User: How can a small helical binder grip a surface that mixes charged side chains, hydrophobic patches and exposed loop backbone? Burying polar groups costs them their water, so each needs a suitable partner. The target is a DUF4274 domain-containing protein from Taibaiella, possibly just one domain of it.

Target sequence: MSVTDMDATDRETDLRKKIAAVRQLKSDIALMKLMHGYDWNEGFEIPLTVITHRRCDLGLALFLFWRRHEVQQYYREKVHIGDDYQLAFCKTLINGLLKGAYQPGNNKYDTGCYGAHLAPEGSAVHELRALRTQRAQEHYPDPFLQPVL

Starting minibinder: MSAADLAILATFSGEQREHAKRLLGADSLEEFAEAELDIKRSLDDEEEEEFEEALDPVFERFLRARRRRRR

In silico complex, binder last:
Amino acid sequence: MSVTDMDATDRETDLRKKIAAVRQLKSDIALMKLMHGYDWNEGFEIPLTVITHRRCDLGLALFLFWRRHEVQQYYREKVHIGDDYQLAFCKTLINGLLKGAYQPGNNKYDTGCYGAHLAPEGSAVHELRALRTQRAQEHYPDPFLQPVL
Amino acid sequence: MSAADLAILATFSGEQREHAKRLLGADSLEEFAEAELDIKRSLDDEEEEEFEEALDPVFERFLRARRRRRR
């Protein structure tokens, strides 16, 4: 048995332990803290576990959608060649957002869209948010654009 | 469907049971993940611990089967 084979087995065992630990997390804030510092070179197993977690809220789901170009690319093109975990992550996150499976919780995420009414009419902030919303709606439906403020 | 699968299904009722059937019959990681999301989103706080106990063996079984096919 080579050192490479032992290293791969050790990594798989460590990954299973990490997945089990993620499943024990009890809050949306803890999930966001995990994902905010996540090293994506570690793969999509943990991110997939997070987006199927009962405590994954809308703010976290939006954060993940907009953080990962792979998810946006899969949405636009439906042509995605990656490992099974990456594909499952993209499909599950997109479909979950579209069907309203994620509800607002404690994690906030500002898409930069909508919320113009929170600034004075005529102000630069009001106009910029209105313009961003109009442009984003050309490419994405509302489930990806509504911020959690 | 195995006796173990039937015992797992008996834990659920109504719409949750239909999602559990989808989970047990899933042929892909995507199908499994979407069924899991649907089940977990249907749980209230009182149901969560009981259903986690029922779902853990299903999740581990699926992961083991996928690792064998990943080669």
């Amino acid at each position: 048995m080579s050192v490479t084979d032992m290293d791969a087995t050790d990594r798989e065992t460590d990954l299973r332990k990490k997945i089990a630990a993620v499943r024990q997390l009890k809050s949306d804030i803890a999930l966001m803290k995990l994902m905010h510092g996540y090293d994506w070179n570690e793969g999509f197993e943990i991110p997939l576990t997070v987006i199927t977690h009962r405590r994954c809220d809308l703010g976290l789901a939006l954060f993940l959608f907009w953080r990962r170009h792979e998810v946006q690319q899969y949405y636009r093109e439906k042509v995605h060649i990656g490992d099974d975990y990456q594909l499952a992550f993209c499909k599950t996150l997109i479909n979950g957002l579209l069907k309203g499976a994620y509800q607002p919780g404690n994690n906030k995420y500002d898409t930069g869209c909508y919320g113009a009414h929170l600034a004075p009419e005529g102000s630069a902030v009001h106009e910029l948010r209105a313009l961003r919303t109009q442009r984003a709606q050309e490419h994405y439906p509302d489930p990806f654009l509504q911020p959690v403020l | 469907m195995s006796a173990a699968d039937l015992a797992i299904l008996a834990t659920f009722s109504g719409e949750q049971r239909e999602h559990a059937k989808r989970l047990l019959g899933a042929d892909s990681l995507e199908e499994f993940a979407e069924a899991e999301l649907d089940i977990k989103r249907s749980l209230d706080d009182e149901e969560e611990e009981e259903f986690e106990e029922a779902l853990d063996p299903v999740f581990e079984r699926f992961l083991r089967a996928r690792r064998r096919r990943r080669r």

Advisor: Each mutation shifts that balance, so each variant is compared with the parent, the best design so far. All structures and binding effects here are computed, not measured.

User: The starting binder has no reliable pose, so its L55, in helix 4, has no known partner. Assume L55D were introduced. Is binding predicted to drop?

Advisor: Yes, it is predicted to drop. The variant also lacks a dependable pose, so contacts cannot explain why.

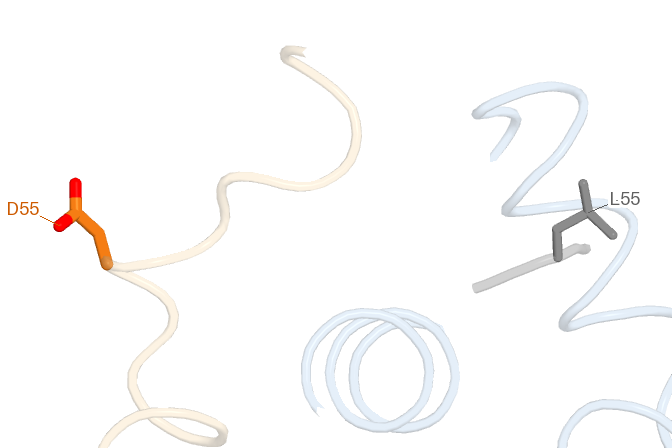
L55D, with the old binder overlaid on the new pose and no target residue near enough to draw; close-ups show old side chains gray, new ones orange and target residues blue. The close-ups each come from a single predicted structure, whose polar contacts are dashed; only those that persist from model to model count as bonds in the text.

User: Binder A33, in helix 3, likewise has no defined contacts. Determine whether predicted binding rises after A33S.

Advisor: Yes, it rises in the model. A pose emerges with S33 against target T92, perhaps because a small polar side chain suits a threonine neighbor. This becomes the parent.

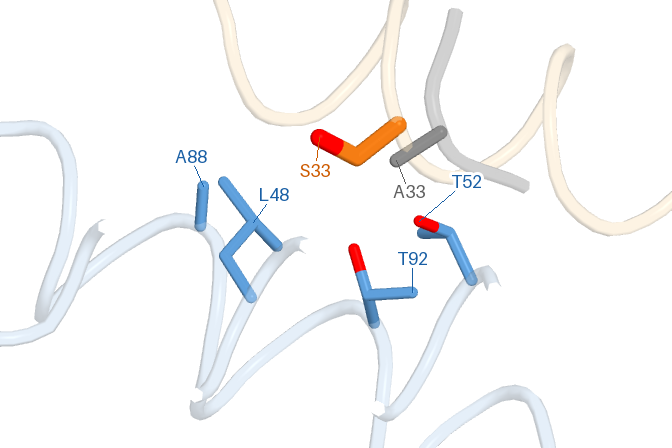
A33S with target L48, T52, A88 and T92.

User: Binder R67, in helix 4, rests against target E12. Does the R67Q variant represent a predicted improvement?

Advisor: No; predicted binding is neither better nor worse. Q67 keeps no consistent contact, suggesting that touching E12 adds little. The parent stays.

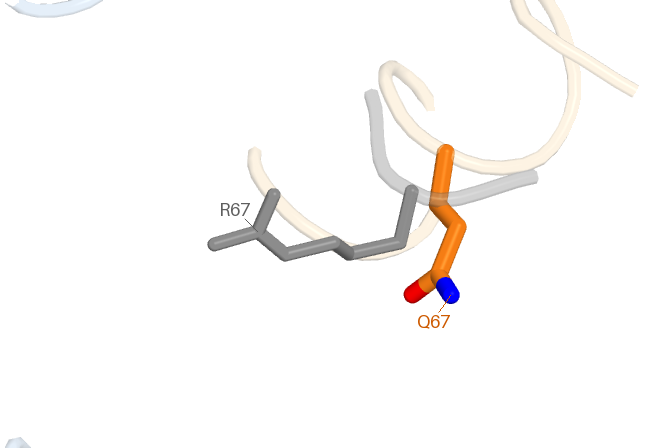
R67Q, with the old binder overlaid on the new pose and no target residue within drawing range.

User: Binder L37, in helix 3, sits against target loop residues A101 and Y102. Does L37F improve predicted binding?

Advisor: No, it makes predicted binding worse. The pose becomes uncertain, possibly because a rigid ring cannot fit where leucine does.

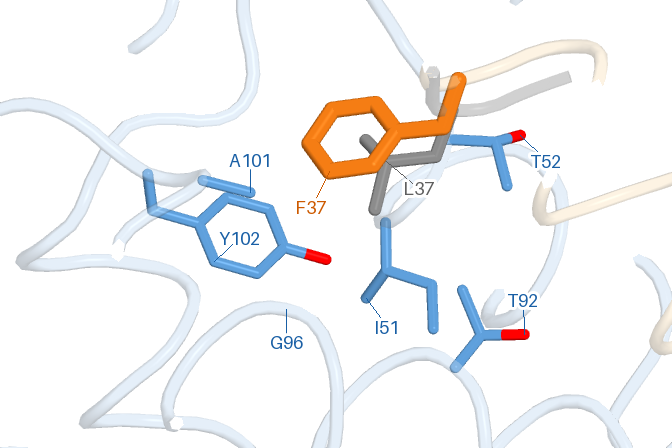
L37F with target I51, T52, T92, G96, A101 and Y102.

User: Its neighbor E36 forms a salt bridge with target R23 and touches T52. Assume E36T were introduced. Is binding predicted to drop?

Advisor: Yes, a drop is predicted, and no reliable pose remains. Short, beta-branched threonine may reach T52 poorly, and it is less favorable in a helix.

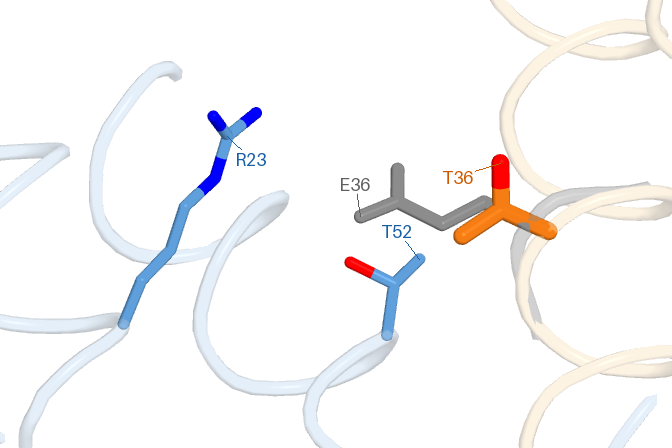
E36T with target R23 and T52.

User: Binder K40, in helix 3, lies near target R23, another positive charge. Determine whether predicted binding rises after K40T.

Advisor: Yes, it is predicted to rise. T40 hydrogen-bonds to the backbone of target T52 and leans on R54. Binder R41 also engages R54 and bonds to the backbone of H53 and C56. Removing the repulsion and shortening the side chain probably lets the helix settle against this loop. K40T is carried forward.

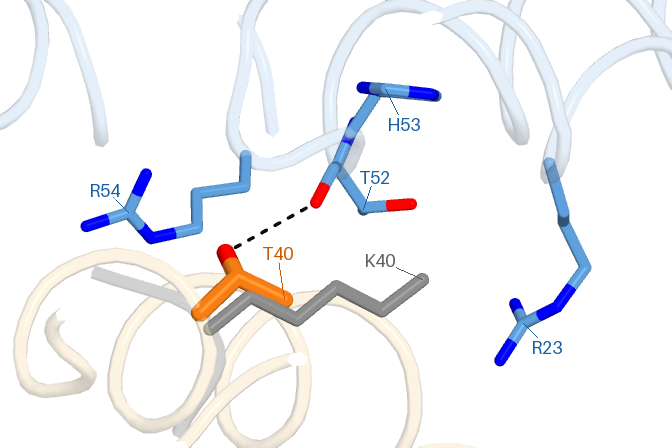
K40T with target R23, T52, H53 and R54.

User: In this parent, binder E36 still pairs with target R23 and touches T52. Does the E36L variant represent a predicted improvement?

Advisor: Yes, a predicted improvement, and it is kept. L36 holds the T52 contact while binder E52 takes over pairing with R23. Binder R70 gains a bridge to D83, though E48 loses its bridges to R54 and R55. Position 36 apparently can do without charge here, and leucine offers reach and helix stability that threonine lacks, although threonine was tried in a different parent.

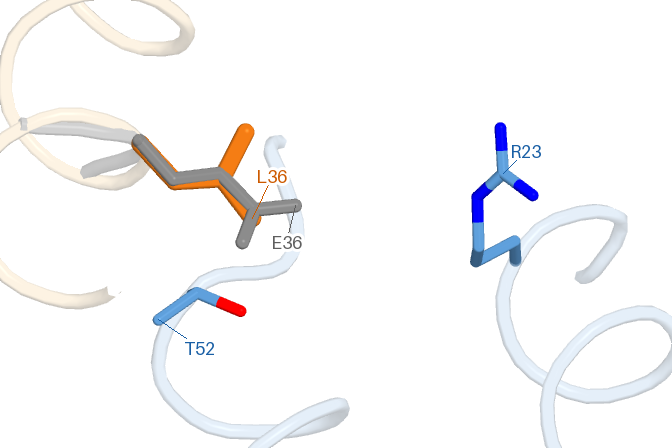
E36L with target R23 and T52.

User: Binder E34, in helix 3, hydrogen-bonds to target N95 and pairs with K99. Does E34D improve predicted binding?

Advisor: No, predicted binding worsens. D34 bonds to T92 instead, and binder R66 and R70 lose their bridges to D84 and D83. The charge is unchanged, so the shorter reach is a likely cause.

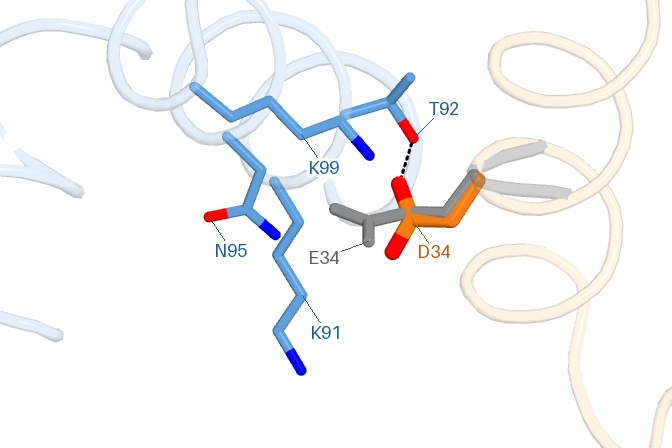
E34D with target K91, T92, N95 and K99.

User: Binder R41, in helix 3, bonds to the backbone of target H53, R54 and C56 and lies against R54 and Y102. Assume R41Q were introduced. Is binding predicted to drop?

Advisor: Yes, it is predicted to drop. Q41 merely touches A101. Glutamine probably cannot replace arginine's long reach and its array of hydrogen-bond donors for backbone carbonyls.

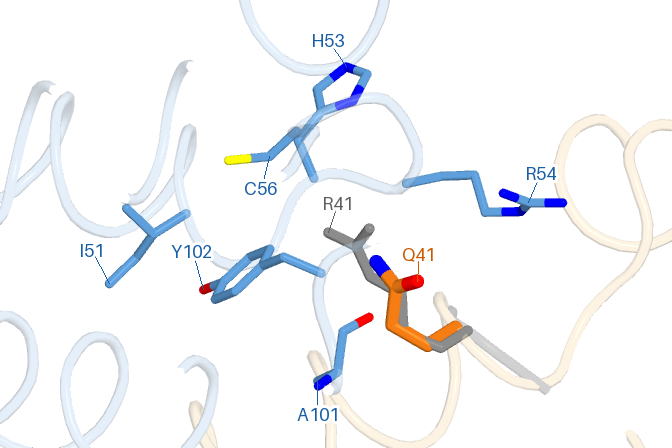
R41Q with target I51, H53, R54, C56, A101 and Y102.

User: Binder L37 still contacts target A101 and Y102. Determine whether predicted binding rises after L37Y.

Advisor: No, it falls sharply in the prediction, leaving no trustworthy pose. Together with phenylalanine, this suggests too little room for an aromatic ring.

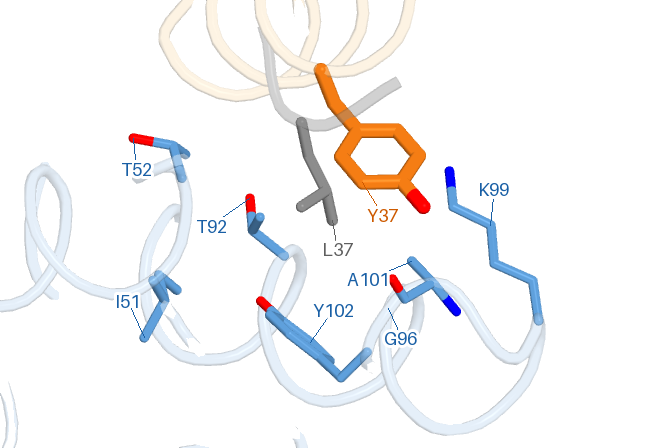
L37Y overlaid on the parent's pose, with target I51, T52, T92, G96, K99, A101 and Y102.

User: Binder R67 still touches target E12. Does the R67K variant represent a predicted improvement?

Advisor: No; the prediction is essentially unchanged, so arginine stays. K67 forms a salt bridge with E12, but the position seems tolerant, perhaps because a water-exposed ion pair earns little.

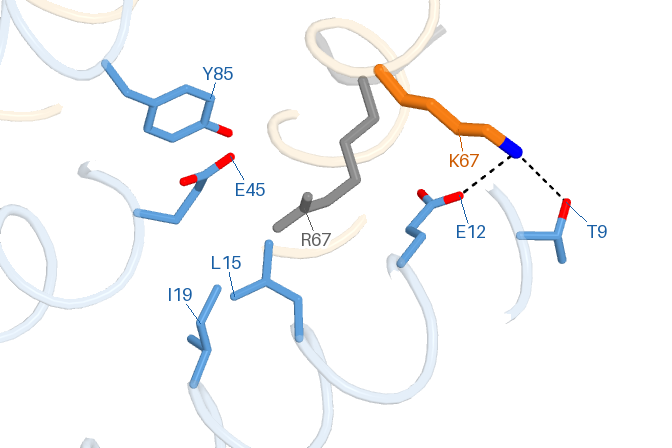
R67K with target T9, E12, L15, I19, E45 and Y85.

User: Binder E30, in helix 3, lies against target A88 and K91 and pairs with that lysine. Does E30D improve predicted binding?

Advisor: No, it makes predicted binding worse. D30 keeps those contacts, yet binder F59 leaves I19, L63 leaves Y85 and R70 loses D83. Holding the bridge with a shorter side chain may shift the binder and loosen helix 4.

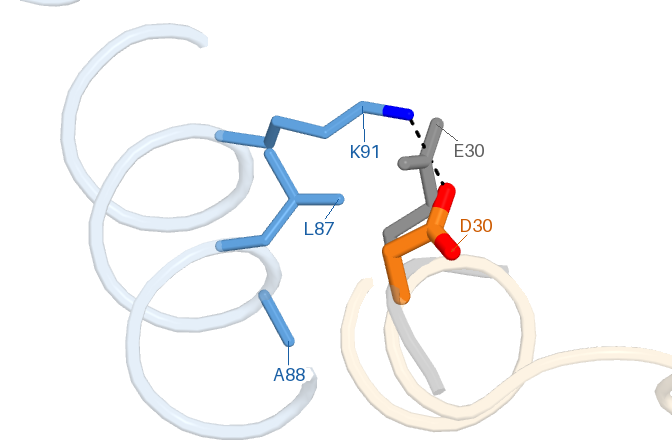
E30D with target L87, A88 and K91.

User: Binder L37 touches target A101 and Y102, R41 grips the H53–C56 loop, and L43, in a binder loop, makes a backbone hydrogen bond with R54. Assume L37G+R41E+L43V were introduced. Is binding predicted to drop?

Advisor: Yes, a large drop is predicted, with no dependable pose. Glycine removes packing, glutamate reverses a charge and valine alters the loop, but this variant cannot separate their effects.

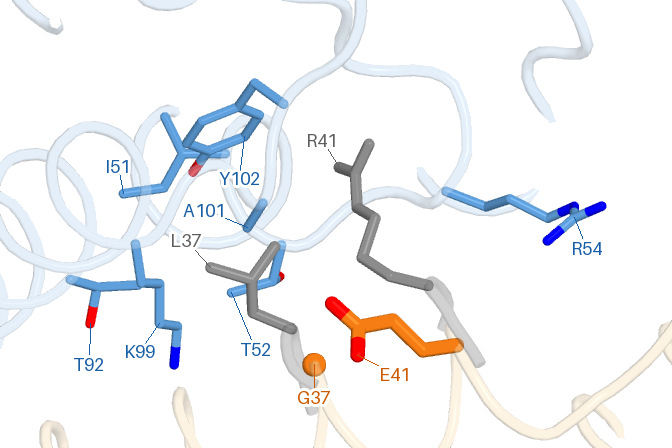
L37G and R41E overlaid on the parent's pose, with target I51, T52, R54, T92, K99, A101 and Y102.

User: Take binder R41 alone, with its hold on that loop and Y102. Determine whether predicted binding rises after R41E.

Advisor: No, it falls steeply in the model, and the pose is again uncertain. A carboxylate cannot donate hydrogen bonds to backbone carbonyls and probably repels them. This mutation could account for the triple variant's result, so the effects of L37G and L43V remain unknown.

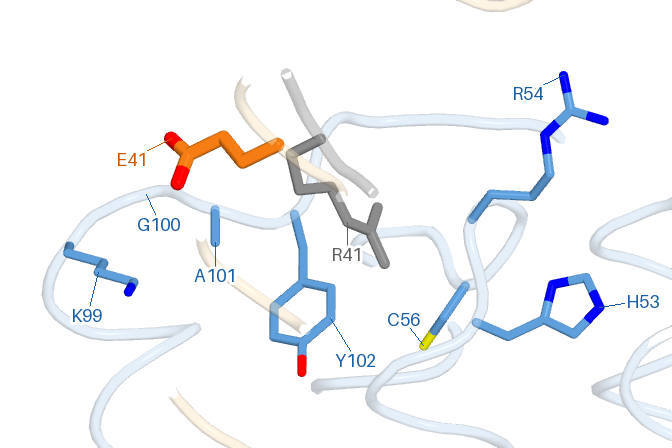
R41E with target H53, R54, C56, K99, G100, A101 and Y102.

User: Binder S28, in the loop before helix 3, has no persistent target contact. Does the S28N variant represent a predicted improvement?

Advisor: Yes, a large predicted improvement, making it the parent. N28 has no lasting contact either. Binder E34, L37 and L43 gain packing against target T92, T52 and R54, respectively, while the E34–K99 and D45–R55 bridges and a T40 backbone bond to R54 disappear. Asparagine may influence how helix 3 starts, but the contacts do not explain so large a gain.

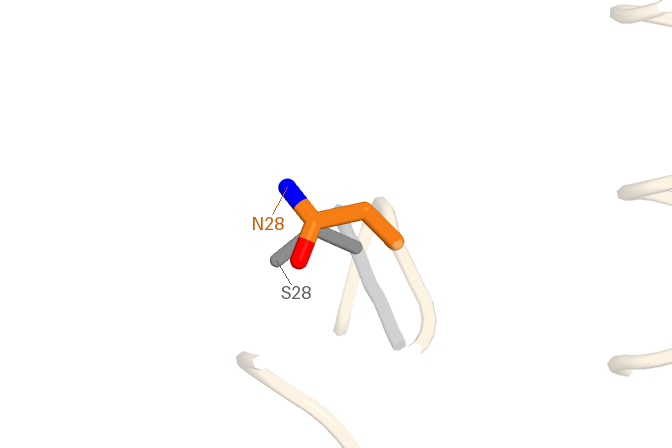
S28N, with no target residue close enough to draw.

User: Binder E30 lies against target L87, A88 and K91, pairing with K91. E34 touches T92 and bonds to N95, and E52, in helix 4, pairs with R23. Does E30V+E34Q+E52I improve predicted binding?

Advisor: Yes, predicted binding improves, and all three are kept. V30 retains the packing without the bridge, Q34 touches T92, and I52 lies along R23. Binder D45 regains R55, while L37 loses A101. Neutral side chains may be cheaper to bury here, but no mutation can be credited individually.

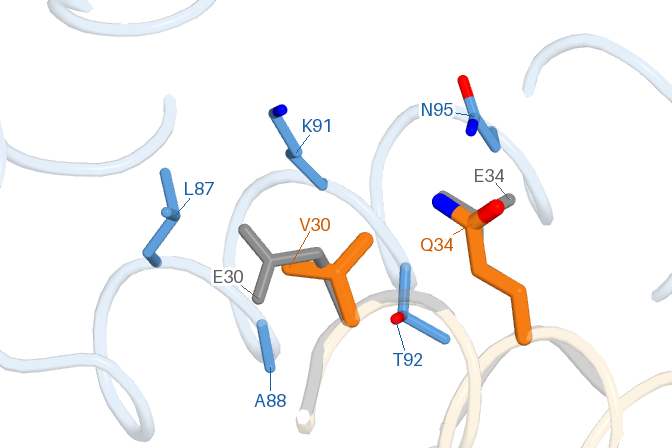
E30V and E34Q with target L87, A88, K91, T92 and N95.

User: Binder D45, in helix 4, forms salt bridges with target R54 and R55. Assume D45F were introduced. Is binding predicted to drop?

Advisor: Yes, it is predicted to drop sharply. F45 only grazes R54, and binder S33 loses L48, T40 its bond to T52, and L55 its contact with R23. The adjacent arginines probably need an acidic partner.

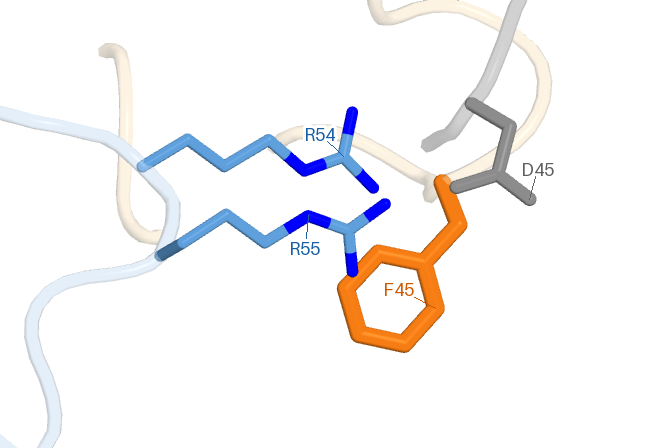
D45F with target R54 and R55.

User: Binder T40 bonds to the backbone of target T52 and rests on R54. Determine whether predicted binding rises after T40N.

Advisor: No, a steep fall is predicted. N40 keeps both contacts, but binder R41 loses its packing on R54 and its bonds to H53 and C56. Threonine's compact shape may be what lets that neighbor reach the loop, which it also fails to grip fully beside lysine.

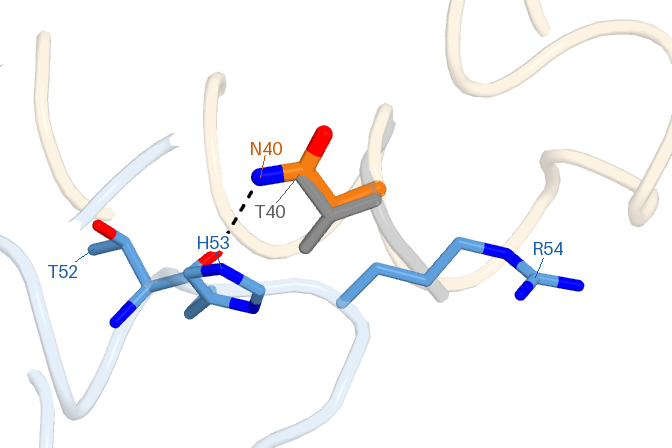
T40N with target T52, H53 and R54.

User: Which design is best overall, and what does this target want?

Advisor: The best carries S28N+E30V+S33 in place of alanine, along with E34Q+E36L+K40T+E52I. It has a confident modelled interface and is predicted to bind far better than the start.

Final sequence: MSAADLAILATFSGEQREHAKRLLGADNLVEFSQALLDITRSLDDEEEEEFIEALDPVFERFLRARRRRRR

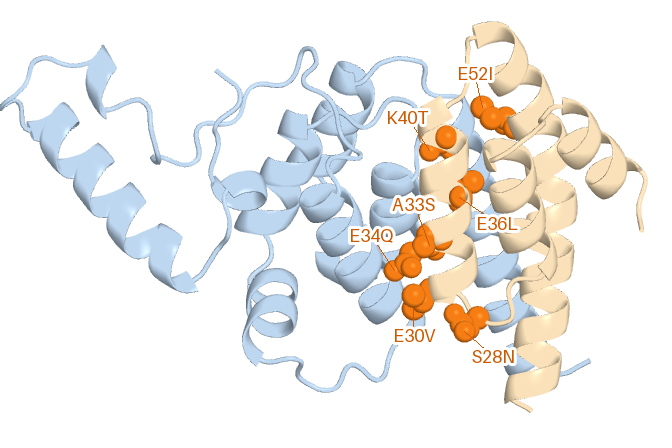
The final complex, with the target pale blue, the binder pale orange and side chains that differ from the start as orange spheres.

The predictions favor a firm hold on the target's H53–C56 loop: arginine at binder position 41 for its backbone, compact threonine at 40, and acidic D45, accompanied by E48, facing R54 and R55. Along helix 3 they favor serine at 33 against target L48 and T92, leucines at 36 and 37 around T52, and asparagine just before the helix at 28.

Neutral V30, Q34 and I52 are favored as a group. In the model, binder L55 and F59 cover target R23 and I19, while D38, D56 and E60 pair with K99, R23 and R16, though of these only position 55 was varied. Position 67 appears tolerant.

The predictions disfavor aromatic rings at 37 or 45, threonine at 36, aspartate at 30, 34 or 55, lysine or asparagine at 40, and giving up the arginine at 41, especially for an acid.